The target is the prophage CP4-57 regulatory protein (AlpA) from Paenibacillus: MKFSITKCTELAHEARGEVGECILSLIDEIRILREQVAASPSYPKLVGSAEVSEILGIDRRNMHHKRKTKGFPDPVLVIKSGPLWIEDAIIEFRDESDDRRRKDEDK

The starting binder is a nanobody, numbered sequentially along its chain: EVQLVESGGGLVQTGDSLRLSCAASGSPIRYFALAWFRQAPGKQRELVARVTARENTKYADFAKVRFTISRDTAKQTVYLQMSSLRPEDTAVYYCAVRISDEYYWGQGTQVTVSS

Every structure and outcome here reflects how a predictive model sees the interface, and none is a laboratory measurement.

The first variant applies S27N and R98Y to the template, the best design so far, which at this point is the starting nanobody. Its S27, in CDR1, grazes target S42, while R98, in CDR3, forms a salt bridge with target D95. Predicted binding is greatly reduced, and the variant has no reliable pose. Tyrosine cannot replace arginine's positive charge, a plausible cause, although both positions change at once.

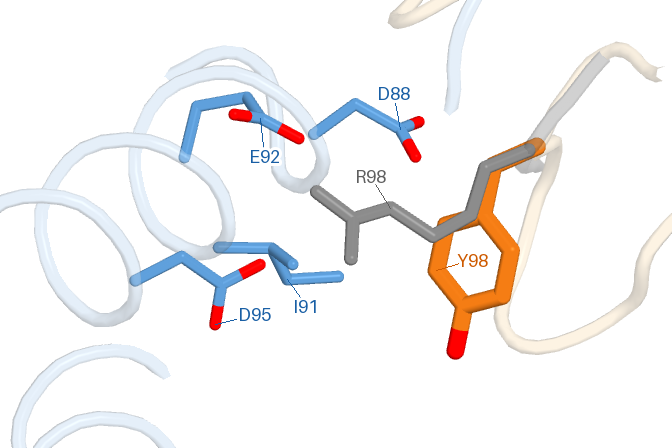
R98Y is overlaid on the template's pose near target D88, I91, E92 and D95, with the old side chain gray, the new one orange and target residues blue. In every panel, a dashed line is a polar contact in that particular model; the discussion ignores those that don't recur across predictions.

S27M with R98F alters the same light touch on target S42 and the same salt bridge to D95. Again predicted binding is sharply reduced, with no dependable placement. Phenylalanine also leaves the aspartate without this charged partner, but a contribution from M27 cannot be excluded.

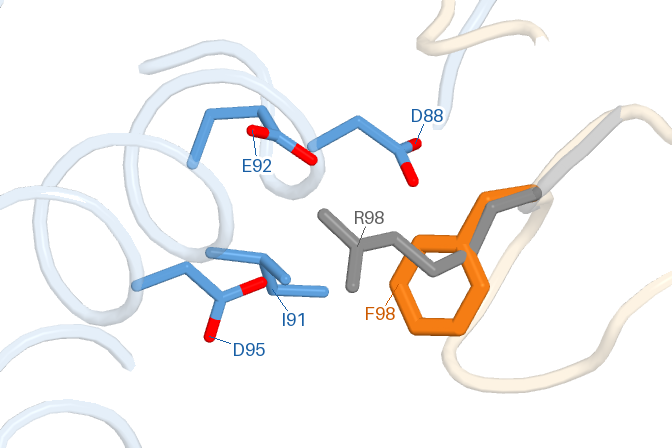
R98F is overlaid on the template's pose near target I91, E92 and D95.

I99T and S100R change neighbors in CDR3. I99 only brushes target D88, whereas S100 hydrogen-bonds to target E87 and, through its backbone, to D88. Predicted binding is reduced, and the pose becomes uncertain. Arginine might seem suited to these acids, but it may be too long for a spot where serine fits. The two mutations cannot be judged separately.

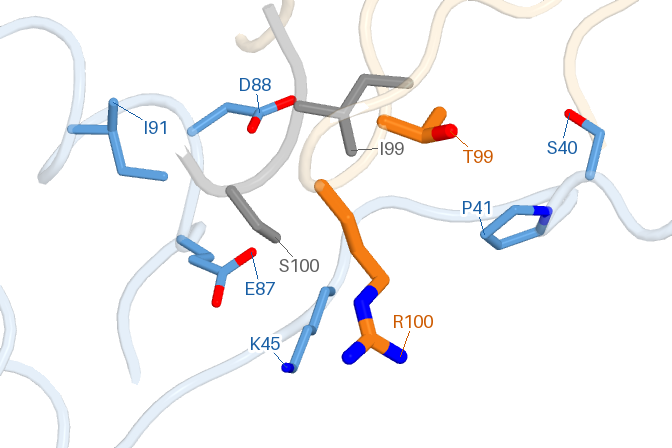
I99T and S100R are shown with target K45, E87, D88 and I91.

S100G alone removes the side chain from the serine that bonds to target E87 and D88. The result is reduced predicted binding and no trustworthy pose. Glycine lacks a hydroxyl to offer E87 and may also loosen the loop. With the previous variant, this suggests that a small polar side chain belongs here.

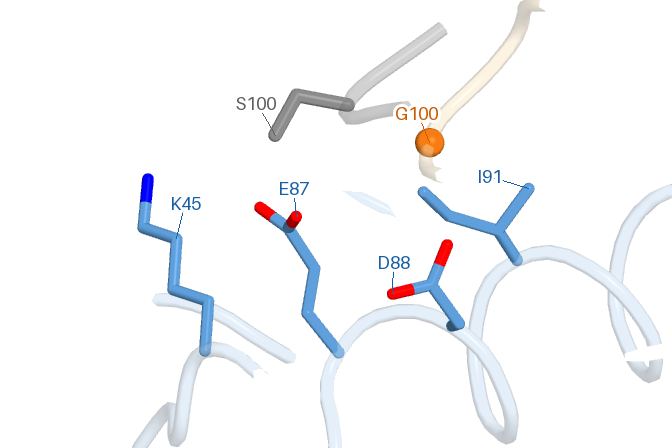
S100G is shown with target E87, D88 and I91.

The next variant pairs P28L in CDR1 with N56Y in CDR2. P28 hardly reaches target P41, and N56 hydrogen-bonds to target E96. Predicted binding is improved, and this becomes the template. L28 rests against the target's Y43 and P44, while Y56 lies against its E96 and D99 and hydrogen-bonds to D99. Both larger side chains probably fill out the interface, though the gain cannot be assigned to either.

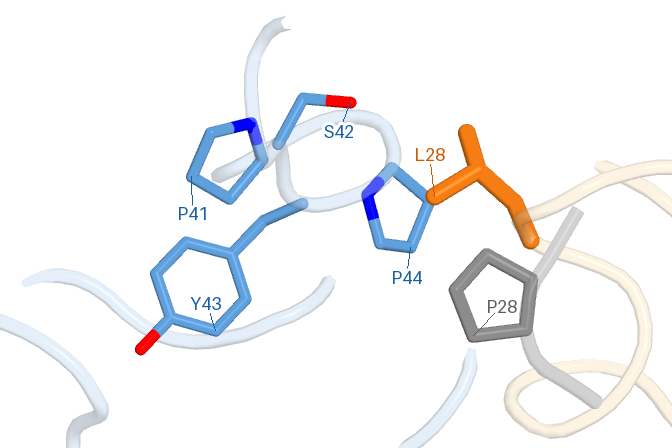
P28L is shown with target P41, S42, Y43 and P44.

R54D and R98I replace two arginines. R54, in CDR2, hydrogen-bonds to the target's G71 backbone, makes a backbone hydrogen bond with E92 and forms a salt bridge with E96; R98 pairs with target D95. Predicted binding is heavily reduced, leaving no credible pose. Losing two positive charges and adding a negative one probably suits this acidic helix poorly.

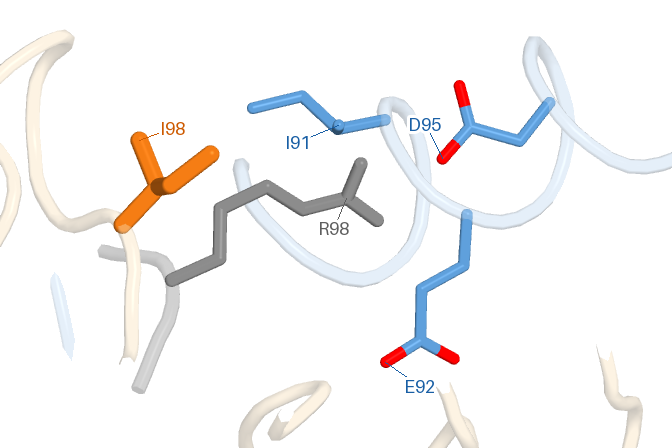
R98I is overlaid on the template's pose near target I91, E92 and D95.

L28F comes with Y56N, which restores the original asparagine. In the template, L28 contacts target Y43 and P44, and Y56 engages target E96 and D99. This pair reduces predicted binding. F28 keeps both loop contacts, and binder I99 and Y104 gain packing on target P41, with Y104 also reaching S40. However, N56 offers only its hydrogen bond to E96. Giving up the tyrosine's contacts may explain the loss, though F28 could share responsibility.

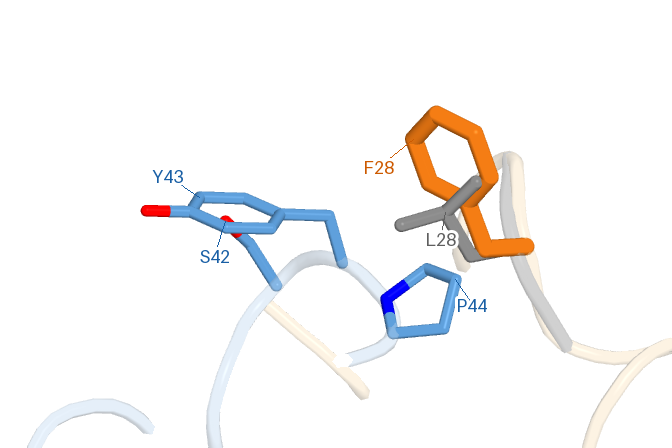
L28F is shown with target S42, Y43 and P44, with the old binder overlaid on the new pose.

T52S removes a methyl group from a CDR2 residue that sits against target E92. Predicted binding is improved, so S52 joins the template. Serine touches the same glutamate, and the contacts do not explain the gain.

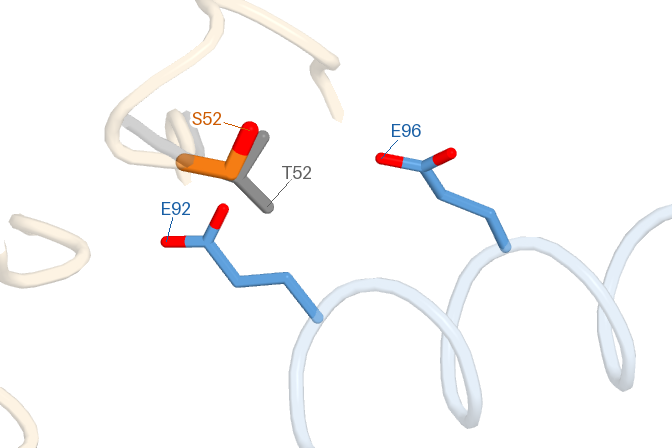
T52S is shown with target E92 and E96.

R98Y is now made alone. The arginine still bridges to target D95, but also lies near the positively charged target R94. Predicted binding is greatly reduced, and no convincing pose emerges. This time the loss belongs to position 98, and the salt bridge appears to be worth much more than any relief from repulsion.

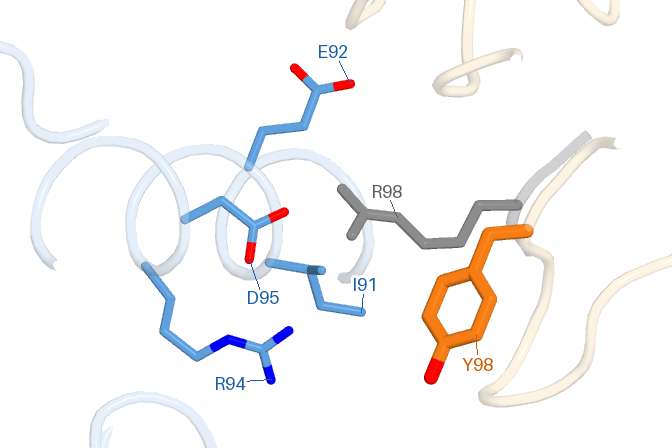
R98Y is overlaid on the template's pose near target R94 and D95.

L28H puts a polar ring in place of the leucine, which now lies along target S42, Y43 and P44. Predicted binding is reduced. H28 still touches Y43 and P44 and hydrogen-bonds to the S42 backbone, while binder I99 gains contact with target P41. The new bond may not repay the cost of partly burying a polar group against this hydrophobic patch.

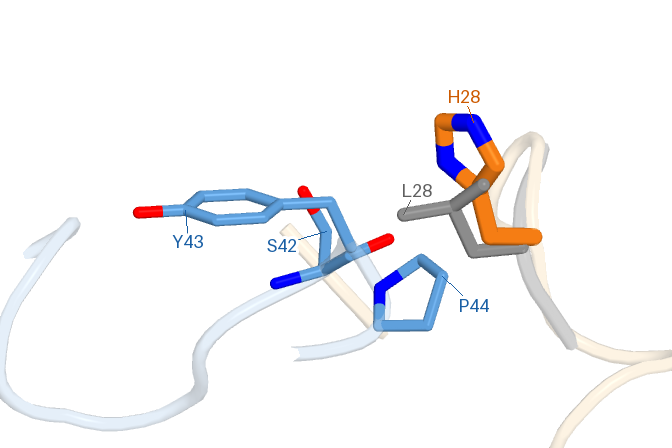
L28H is shown with target S42, Y43 and P44, with the old binder overlaid on the new pose.

F32W enlarges a CDR1 ring that rests on target P44 and D88, and is combined with R98Y at the salt bridge to D95. The variant shows much reduced predicted binding and cannot be placed reliably. R98Y does this by itself, so little is learned about tryptophan at 32.

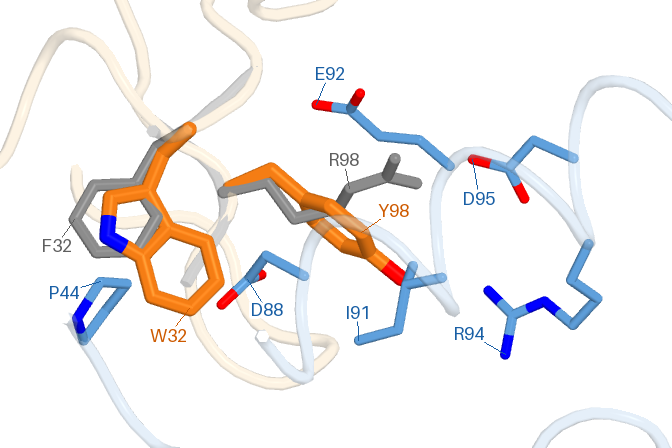
F32W and R98Y are overlaid on the template's pose near target P44, D88 and D95.

S52G and R98P change the serine against target E92 and the arginine paired with target D95. Predicted binding is severely reduced, with no settled pose. Proline removes the charge and may distort CDR3, which would mask any effect of the glycine.

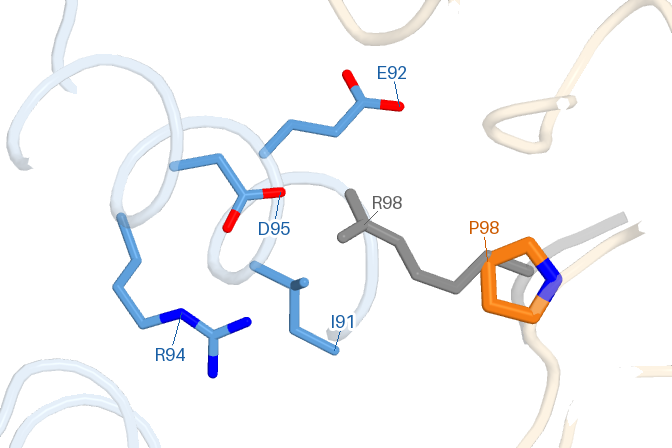
R98P is overlaid on the template's pose near target E92, R94 and D95.

Y31L and F32L exchange adjacent CDR1 aromatics for leucines. Y31 covers target Y43, P44 and I86, and F32 meets target P44 and D88. Here predicted binding is greatly reduced, and the pose is unresolved. Flat rings often pack well against proline, so hydrophobicity alone may be insufficient, although either mutation could be responsible.

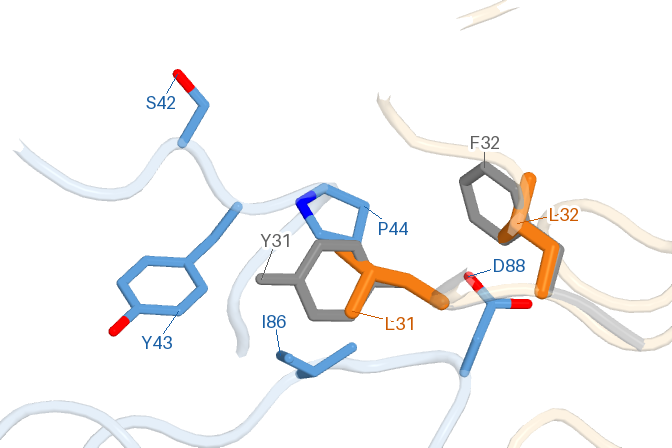
Y31L and F32L are overlaid on the template's pose near target Y43, P44, I86 and D88.

I99V shortens the CDR3 residue that skims target D88. Predicted binding is essentially unchanged, and the template keeps I99. Valine makes the same marginal contact, suggesting that the extra carbon does little.

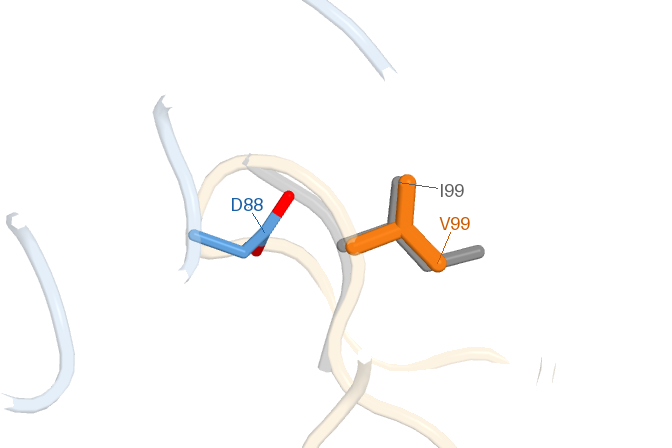
I99V is shown with target D88.

R50K and K58Y both fall in CDR2. R50 forms a salt bridge with target D95, while K58 forms one with target D99 but sits near the like-charged target R102. Predicted binding is sharply reduced, without a reliable pose. Lysine keeps the charge at 50 but may lack arginine's reach and hydrogen-bonding geometry, and the charge at 58 is lost altogether. Either could matter.

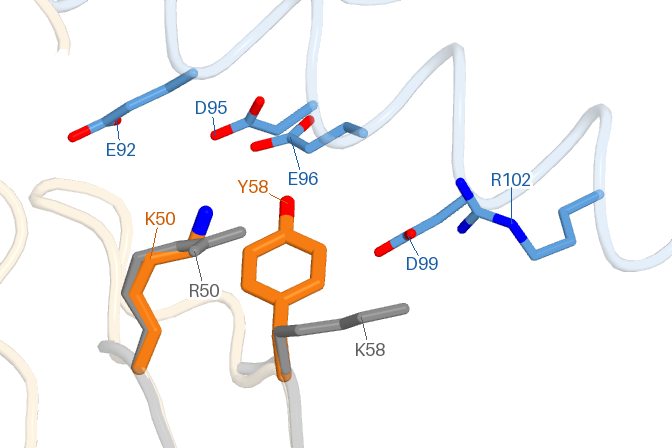
R50K and K58Y are overlaid on the template's pose near target D95, D99 and R102.

Next, A53S accompanies K58Y. A53 makes a backbone hydrogen bond with target E92, and K58 again lies by target D99 and R102. Predicted binding is improved, and both mutations enter the template. S53 keeps the backbone bond and adds a second hydrogen bond to E92, which also gains one from the backbone of binder A33. Y58 packs against target D95 and D99 and hydrogen-bonds to the E96 backbone, with no positive charge to repel R102. Either mutation may drive the gain, but the tolerance of Y58 here points to R50K as the likelier problem in the previous variant.

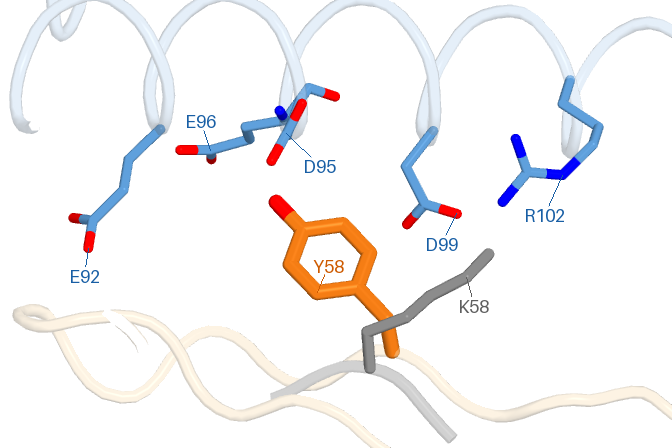
K58Y is shown with target D95, E96, D99 and R102.

R54F replaces an arginine whose contact in this template is a hydrogen bond to the target's G71 backbone. Predicted binding is reduced, so R54 stays. F54 makes only glancing contact with target E92, and the loss probably reflects a ring that cannot donate that hydrogen bond.

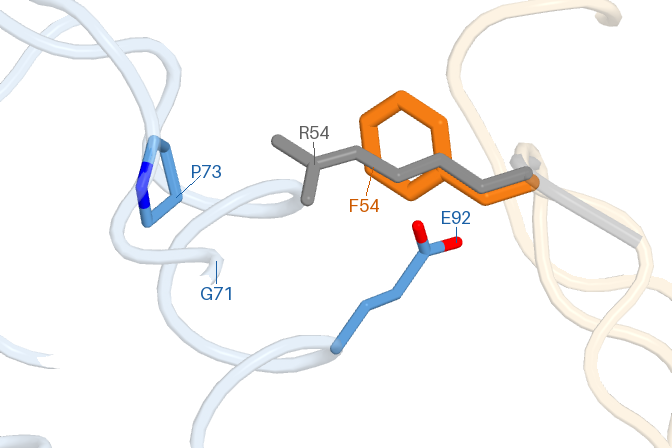
R54F is shown with target G71, P73 and E92.

The best design carries P28L, T52S, A53S, N56Y and K58Y. Its predicted binding is greatly improved over the start, and its interface is modelled with confidence: EVQLVESGGGLVQTGDSLRLSCAASGSLIRYFALAWFRQAPGKQRELVARVSSREYTYYADFAKVRFTISRDTAKQTVYLQMSSLRPEDTAVYYCAVRISDEYYWGQGTQVTVSS

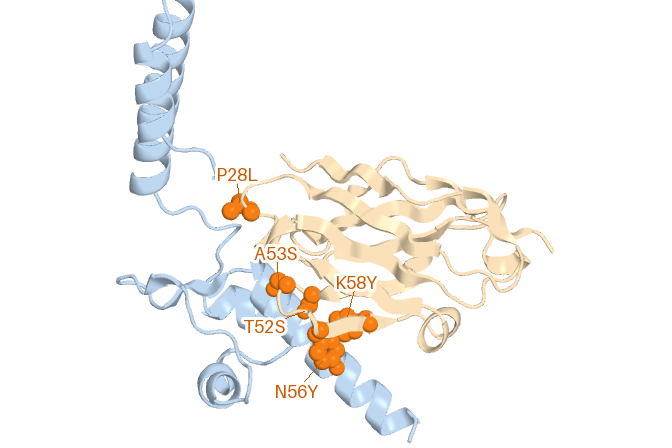
The final complex shows the target in pale blue, the binder in pale orange and the side chains changed from the start as orange spheres.

Against this target, the predictions favor a binder that meets the acidic helix with positive charge and hydrogen-bond donors. R98 and R50 pair with target D95, and R54 reaches the target's G71 backbone. Small serines suit binder positions 52 and 53 beside target E92, and position 100 beside E87 and D88. Tyrosines at 56 and 58, each introduced alongside another mutation, cover the target's D95, E96 and D99. Binder D101, which is never varied, touches target I91 and pairs with R94. At the target's loop around P44, the predictions favor nonpolar packing, with leucine at 28 and aromatic rings at 31 and 32. Position 99 accepts isoleucine or valine.

Above all, the predictions argue against losing R98, since every variant without it fares far worse. They also disfavor glycine at 100, histidine at 28 and phenylalanine at 54. On the less direct evidence of paired mutations, they discourage lysine at 50, aspartate at 54, arginine at 100 and replacing both CDR1 rings with leucine.